The target is a DUF982 domain-containing protein from Phyllobacterium, a member of a family whose function is unknown; the chain used here may be one domain of a longer protein. Its sequence is: MRDLPFPYVTIETEQLGGTRNISSVEEAADFLEMYWPIKKGEKFVEAKQACIEALEGKIMCTAARSAFIEAAKEADIYVAEKRL

The binder is an antibody Fv, a heavy-chain and a light-chain variable domain, written H: and L: below. Residues without a prefix belong to the target, and all numbering runs sequentially along each chain shown. The starting sequences are: VH: QVQLVQSGAEVKKPGASVKVSCKASGYTSILYRIHWVRQAPGQGLEWMGTILPLRGVTNYAQKFQGRVSMTRDTSTSTVYMELSSLRYEDTAVYYCARQDTLIYDGGKLILVEAIAYWGQGTLVTVSS VL: QSVLTQPASVSGSPGQSITISCTGTSSDVGLIDYVSWYQQHPGKAPKLMIYEVSKRASGVSSRFSGSKSGNTASLTISGLQAEDEADYYCFSILSPSRYVFGGGTKLTVL

Computed backbone of the complex, before any changes:
Amino acid sequence: MRDLPFPYVTIETEQLGGTRNISSVEEAADFLEMYWPIKKGEKFVEAKQACIEALEGKIMCTAARSAFIEAAKEADIYVAEKRL
Amino acid sequence: QVQLVQSGAEVKKPGASVKVSCKASGYTSILYRIHWVRQAPGQGLEWMGTILPLRGVTNYAQKFQGRVSMTRDTSTSTVYMELSSLRYEDTAVYYCARQDTLIYDGGKLILVEAIAYWGQGTLVTVSS
Amino acid sequence: QSVLTQPASVSGSPGQSITISCTGTSSDVGLIDYVSWYQQHPGKAPKLMIYEVSKRASGVSSRFSGSKSGNTASLTISGLQAEDEADYYCFSILSPSRYVFGGGTKLTVL
């Protein structure tokens, strides 16, 4: 399966130390599933669904990126993003 | 329908390794986390670790760090759990189990942090 | 180090209601909010009964219900029947990527 790349999003992470750039739907999906600090909230749920739909080819990877950014802001781990 | 089918029972000597397979069907296997859970005779359930097959990311219970390895083969929709340096107390039934992710409930999308689908279990016996 | 504590056994007569508890430590942030309950008959894989504290899994009788108060989640079985005799486990999140089962509770139906 090919990666679904997008312009990076920088988040804070305690599990991985410091900050991390997320630049694909697959990386976002891994992070939401395995490393997310608090597994609740409306934007978290929407981001998980958006990543699944993007991996299934139902939405664009940039839509999953936007949902991931909103989830990161909800969880207070958002740092920065590369401009589109 | 979702199914998880595990490899057959094994008998091993102390110090050996065992590798149990778990073949998924009825869903897109790379999108769902698989847990490995064991149960010694007459004992409770013990979580060993988890793998997300998408990129093969794993997390292991501290007790098993250094002895357990979870891997996948996406072409066959199969995950594996390998336990090395076996001891008598590793005698147990080993289960693979799928974590559900999201469901619709009352028109709302709801997070599920639960394990709805279990393999049939694989008995591993460690004896000399 | 957080653990989920369950009573080792509970018993009841047919038709009665019984409750099985699952208690986390006072420092268990989020632990009780994600509790699920599993039923296990001898020789069988566990079966999901309740998830997210109080939601019944598909096909599970309305006799099974879940709740929480403080750091304790509870599974209640009303109208107790012989087939409810089994082991029951609570399960929840310790941290974003780590999970734990309670020690299990053997339910005996007299």

The site is formed by two helical stretches and the loop between them. The first, from E26 to Y35, is largely acidic on its exposed face (E26, E27, D30, E33) but ends in the greasy pair M34 and Y35. The loop contributes W36, I38 and the basic K39 and K40. The second, from F44 to E56, mixes F44, V45, I52 and L55 with K48 and Q49. All structures and all effects on binding described here were computed, and none was measured.

In the starting model, the heavy chain did most of the work. H:R33 in CDR-H1 formed a salt bridge with E33, while H:L52, H:L54, H:R55 and H:V57 in CDR-H2 lay along the first helix. CDR-H3 reached the second helix through H:T101, H:L102, H:L109 and H:L111. From the light chain, the side chain of L:Y34 hydrogen-bonded to the backbone of K39.

Step 1 tested H:V57P in CDR-H2, and computed binding went down. The valine had rested against M34. With proline, the model no longer settled on a reliable placement, so its contacts cannot be read. Proline's rigidity may have suited this stretch of loop poorly. H:V57 stayed.

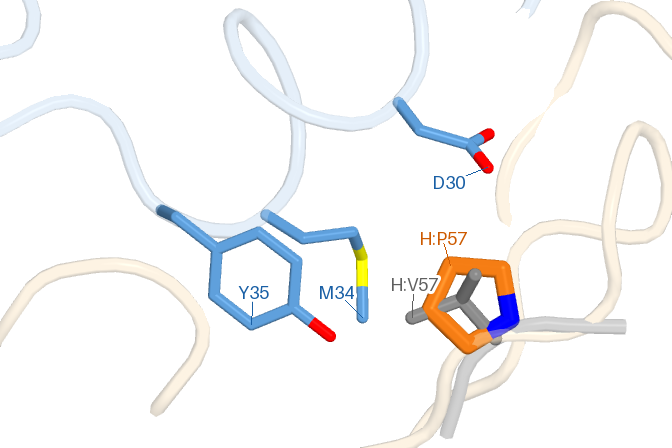
H:V57P in CDR-H2, with the old side chain in gray, the new one in orange and target residues D30, M34 and Y35 in blue. Dashes in these pictures mark polar contacts in a single prediction; a bond that most other predictions lack is treated as absent in the text.

Step 2 took up H:L54E, also in CDR-H2, and the mutant is expected to be a weaker binder. The leucine had packed against E26 and L55; the glutamate gave no dependable pose. A likely reason is that a charged side chain is a poor substitute for a greasy one beside L55. The leucine was kept.

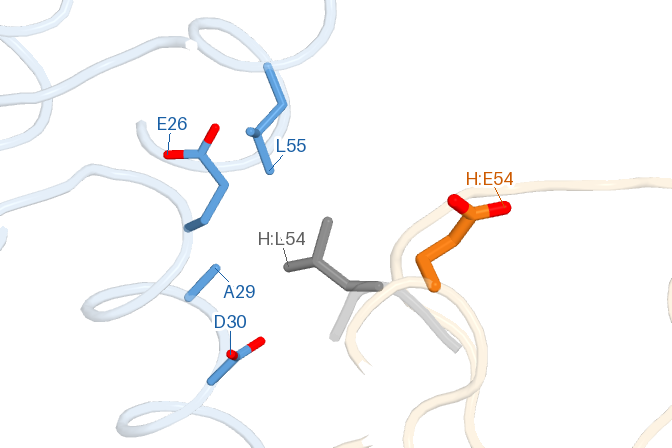
H:L54E in CDR-H2, shown with target residues E26, A29, D30 and L55.

Step 3 brought H:L52F, a predicted gain. The leucine had covered D30, E33 and M34, and the phenylalanine kept all three while adding A29. Elsewhere, H:I30 let go of M1. The larger aromatic ring probably covers more of this helix face. H:F52 became part of the working design.

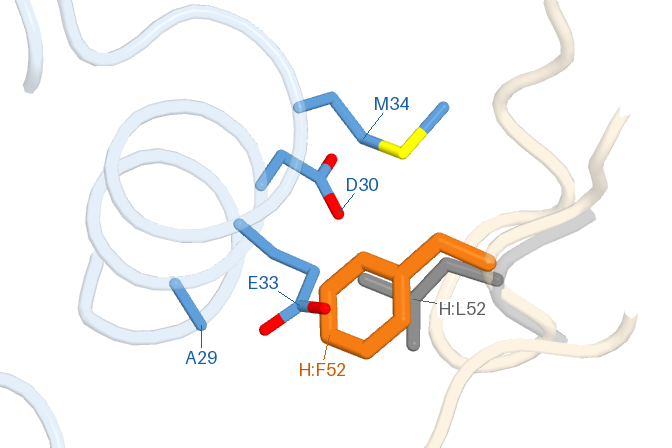
H:L52F in CDR-H2, shown with target residues A29, D30, E33 and M34.

Step 4 turned to the light chain with L:P96G in CDR-L3, which brought a predicted loss. The proline had made only slight contact with M34 and W36, and the glycine merely grazed Q15. Around it, H:T50 picked up M34 and L:I93 picked up K39, but H:L54 lost L55 and H:R33 came close to the like-charged K48. Glycine has no side chain with which to replace the proline's contact, which may be part of the reason. L:P96 was retained.

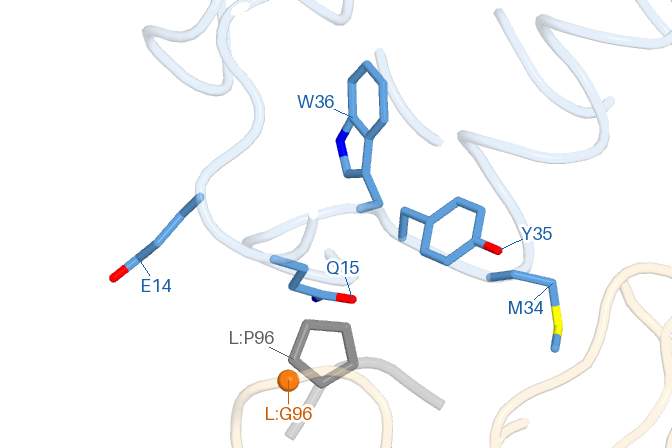
L:P96G in CDR-L3, shown with target residues E14, Q15, M34, Y35 and W36.

Step 5 returned to the position changed in step 3, with H:F52I. The predicted loss was large. The phenylalanine had been lying over A29, D30, E33 and M34, whereas the isoleucine left the model without a trustworthy pose. Isoleucine is smaller and not aromatic, so it probably cannot cover the same surface. The working design kept H:F52.

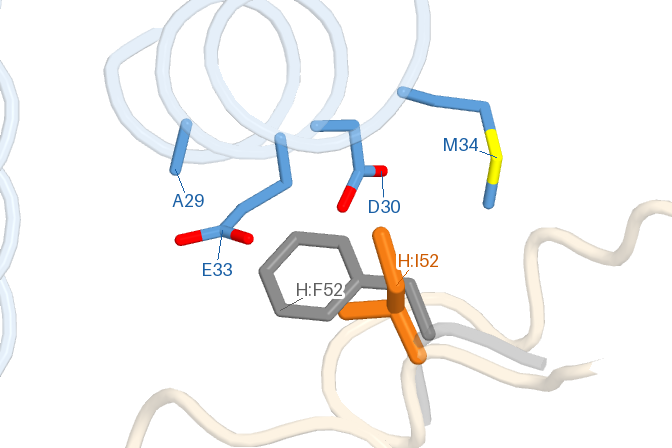
H:F52I in CDR-H2, shown with target residues A29, D30, E33 and M34.

Step 6 put a histidine at the CDR-H2 position from step 1, as H:V57H, and computed binding went down sharply. In the working design the valine now touched D30, M34 and Y35. The histidine hydrogen-bonded to D30 and still met M34, but it gave up Y35. H:L31 gained A29, while H:R33 lost its packing on M34. The bulkier ring may fit this spot badly enough to outweigh its new polar contact. H:V57 remained.

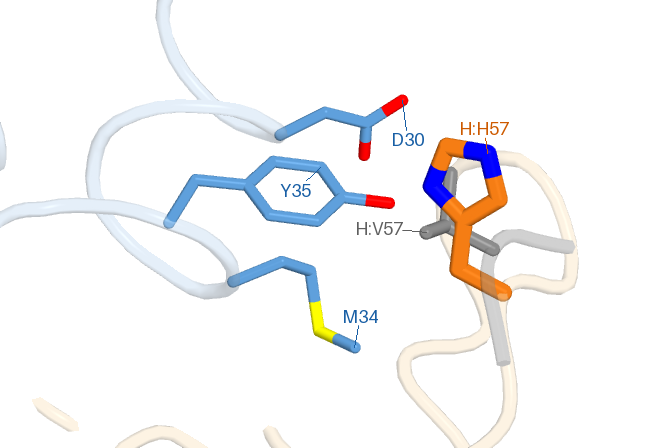
H:V57H in CDR-H2, shown with target residues D30, M34 and Y35.

Step 7 changed H:T28N in CDR-H1, and the mutant is expected to be a stronger binder. Neither the threonine nor the asparagine had a lasting contact with the target. The other changes were losses: H:L31 left L55, H:R33 gave up its hydrogen bond to the backbone of E33, and H:T101 moved off K48. The contacts therefore do not explain the gain. H:N28 was carried forward alongside H:F52.

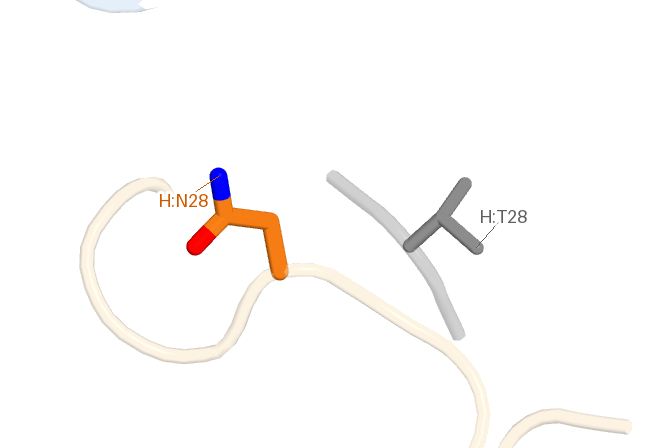
H:T28N in CDR-H1, with the old binder laid onto the new pose and no target residue close enough to be drawn.

Step 8 tried H:L102T in CDR-H3, and predicted binding was essentially unchanged. The leucine had packed on K48, and the threonine held nothing steadily. Meanwhile H:L31 reached L55 and E56, and H:L109 reached E46, which may have made up for the lost contact. The leucine stayed.

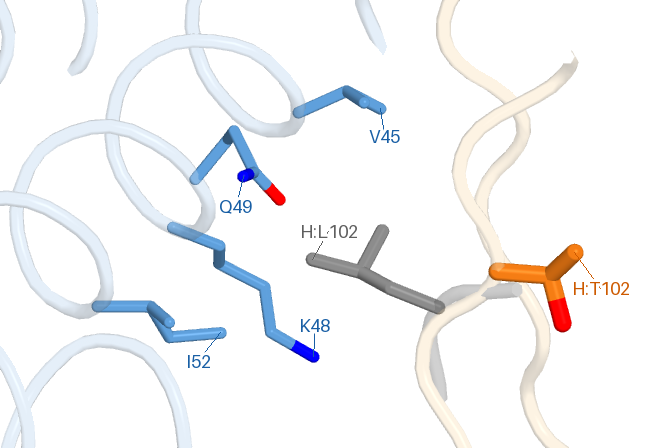
H:L102T in CDR-H3, shown with target residues V45, K48, Q49 and I52.

Step 9 made the conservative swap H:L109I, again in CDR-H3, and the prediction stayed about level. Both side chains packed on Q49, as might be expected from two greasy residues of equal size. H:L31 gained L55 and E56, and H:T101 regained K48, without any clear benefit. H:L109 was left in place.

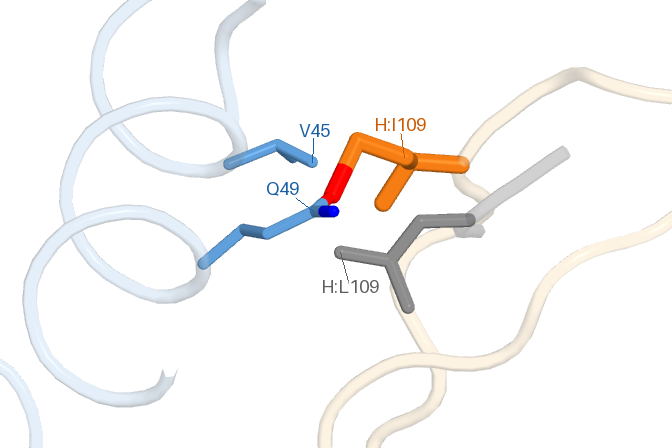
H:L109I in CDR-H3, shown with target residues V45 and Q49.

Step 10 shortened the CDR-H2 leucine with H:L54V, and a predicted loss followed. The leucine had touched E26 and L55; the valine kept only E26. H:L31 moved onto I52, L55 and E56, yet that did not rescue the prediction. Valine is greasy but smaller, so it probably falls short of L55. H:L54 was kept.

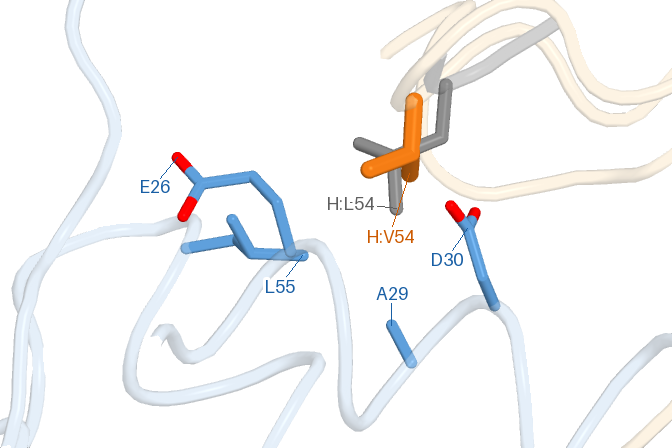
H:L54V in CDR-H2, shown with target residues E26, A29, D30 and L55.

Step 11 replaced a CDR-H3 tyrosine through H:Y104L, with no real change in computed binding. The tyrosine had only brushed Q49, and the leucine found no lasting partner. With so little contact at stake, a flat result is unsurprising. H:Y104 stayed.

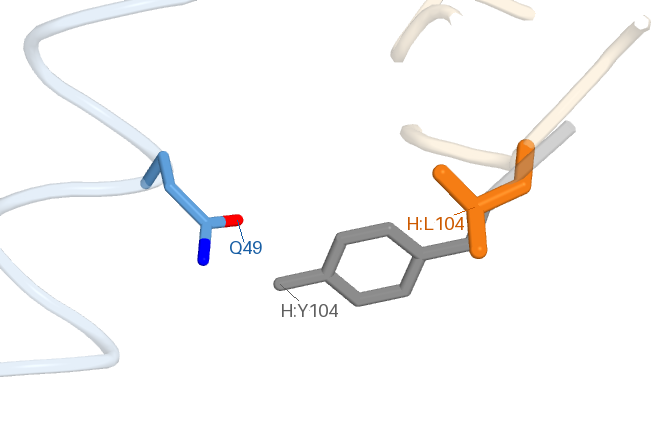
H:Y104L in CDR-H3, shown with target residue Q49.

Step 12 placed the opposite charge from step 2 at the same position, as H:L54R, and it is expected to be a much weaker binder. The leucine's packing on E26 and L55 gave way to a model with no reliable pose. A positive charge might have been thought to suit E26, but it probably could not replace the greasy contact with L55. The leucine was retained.

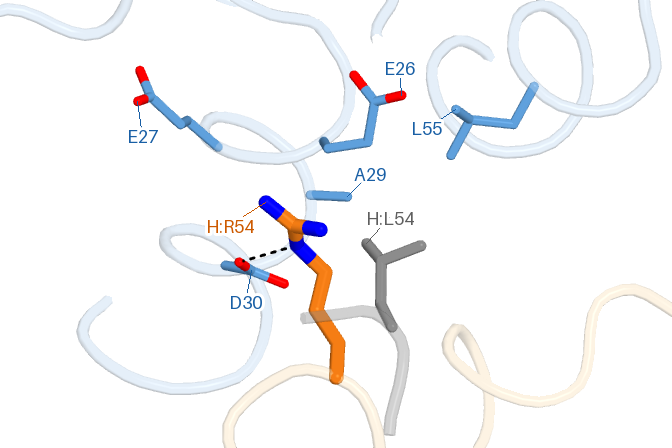
H:L54R in CDR-H2, shown with target residues E26, E27, A29, D30 and L55.

Step 13 tested H:R33N in CDR-H1, and computed binding fell. The arginine had packed on E33 and M34 and formed a salt bridge with E33, despite sitting near the like-charged K39. The asparagine kept a hydrogen bond to E33 but lost the salt bridge and M34. H:N59 gained M34, while L:P96 lost Y35. The missing positive charge opposite E33 is a plausible cause. H:R33 stayed.

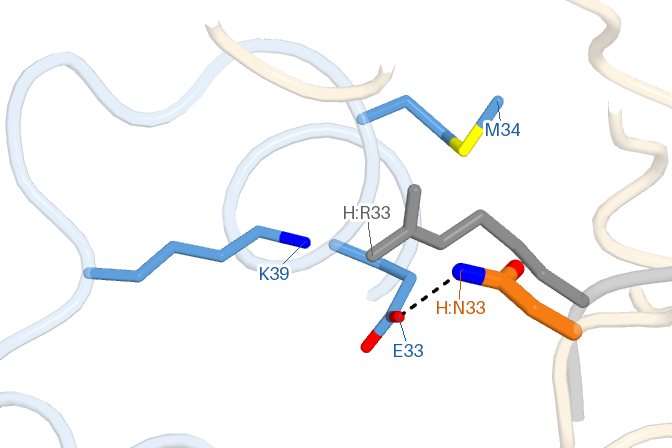
H:R33N in CDR-H1, shown with target residues E33, M34 and K39.

Step 14 introduced H:T101R in CDR-H3, and the prediction hardly moved. The threonine had made only faint contact with E33 and K48, while the arginine lay against I52. H:L31 also gained L55 and E56, and H:L102 gained Q49. These extra contacts brought no predicted advantage, and the contacts alone do not say why. The threonine remained.

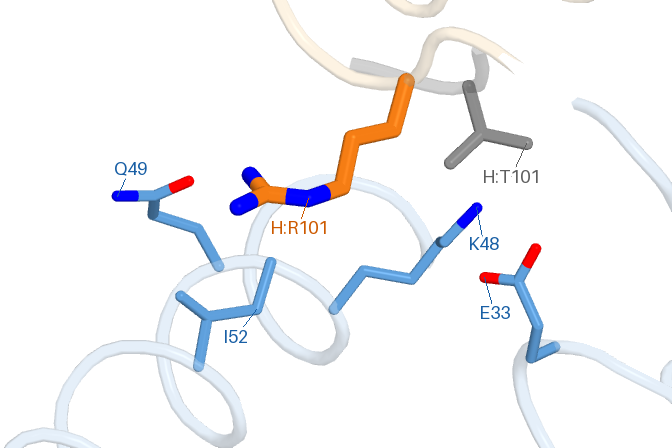
H:T101R in CDR-H3, shown with target residues E33, K48, Q49 and I52.

Step 15 repeated H:V57P, this time with H:F52 and H:N28 present, and the predicted loss was large. The pose could now be read: proline still touched D30 and M34 but not Y35, which L:P96 also lost. H:I30 gained L55, and H:L31 gained I52 and L55. As in step 1, proline's rigidity is a possible reason. H:V57 was kept.

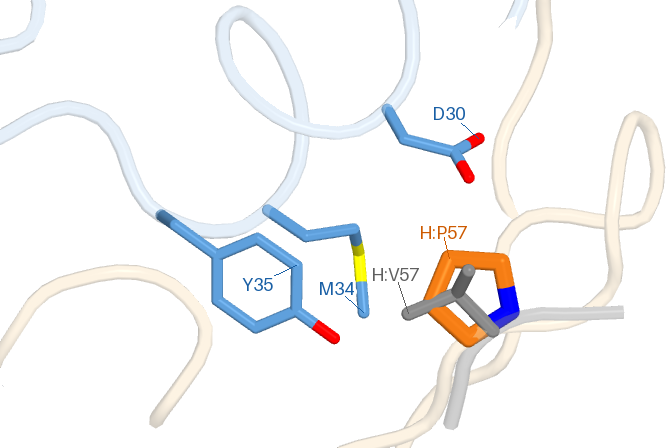
H:V57P in CDR-H2 of the later working design, shown with target residues D30, M34 and Y35.

Step 16 made H:V57T, a predicted gain. The threonine preserved the valine's contacts with D30, M34 and Y35 and added a hydrogen bond to D30. Nearby, H:R55 exchanged its salt bridge with D30 for packing on E27. Threonine is close to valine in size but polar, so it could plausibly add the bond without giving up the fit. H:T57 joined the working design.

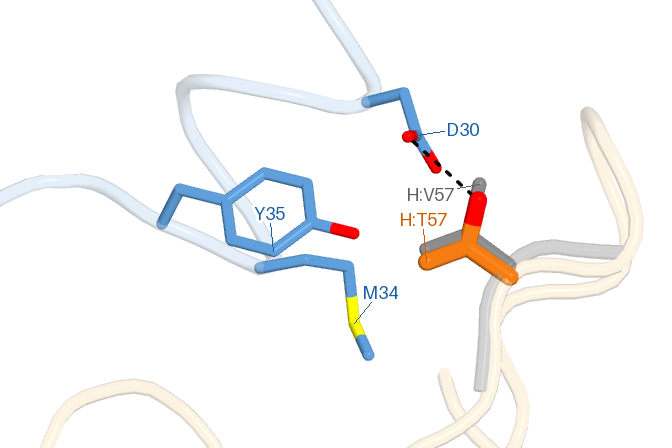
H:V57T in CDR-H2, shown with target residues D30, M34 and Y35.

That last working design was the best overall, combining H:L52F, H:T28N and H:V57T. It is expected to be a far stronger binder than the start, and its interface was modelled with confidence. Its sequences are: VH: QVQLVQSGAEVKKPGASVKVSCKASGYNSILYRIHWVRQAPGQGLEWMGTIFPLRGTTNYAQKFQGRVSMTRDTSTSTVYMELSSLRYEDTAVYYCARQDTLIYDGGKLILVEAIAYWGQGTLVTVSS VL: QSVLTQPASVSGSPGQSITISCTGTSSDVGLIDYVSWYQQHPGKAPKLMIYEVSKRASGVSSRFSGSKSGNTASLTISGLQAEDEADYYCFSILSPSRYVFGGGTKLTVL

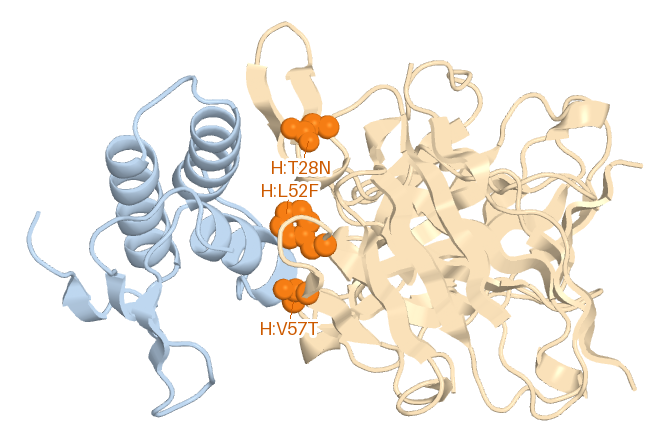
The whole final complex, with the target in pale blue, the binder in pale orange and the side chains that differ from the start as orange spheres.

For this target, the predictions favor a binder that lays CDR-H2 along the first helix. Position H:52 wants a broad aromatic side chain: phenylalanine was favored over both leucine and isoleucine against D30, E33 and M34. Position H:54 wants leucine, long and greasy enough to reach L55; valine, glutamate and arginine were all predicted to be worse. Position H:57 wants a compact side chain that can also bond to D30 while keeping M34 and Y35. Threonine did this, whereas histidine lost Y35 despite its own bond to D30, and proline did poorly in both backgrounds.

At H:33, a positive charge facing E33 is favored, since asparagine's hydrogen bond was not an adequate replacement. L:P96, which packs on Y35 in the final model, is better kept than cut back to glycine. The CDR-H3 positions tested, H:101, H:102, H:104 and H:109, tolerated their single changes with little predicted effect, so they look less promising for large gains, though only one replacement was tried at each. H:N28 is worth keeping on the strength of its prediction, but with no contact to explain it, it offers no general rule. Above all, the things to avoid are charge beside L55, and new contacts bought by giving up the fit around M34 and Y35.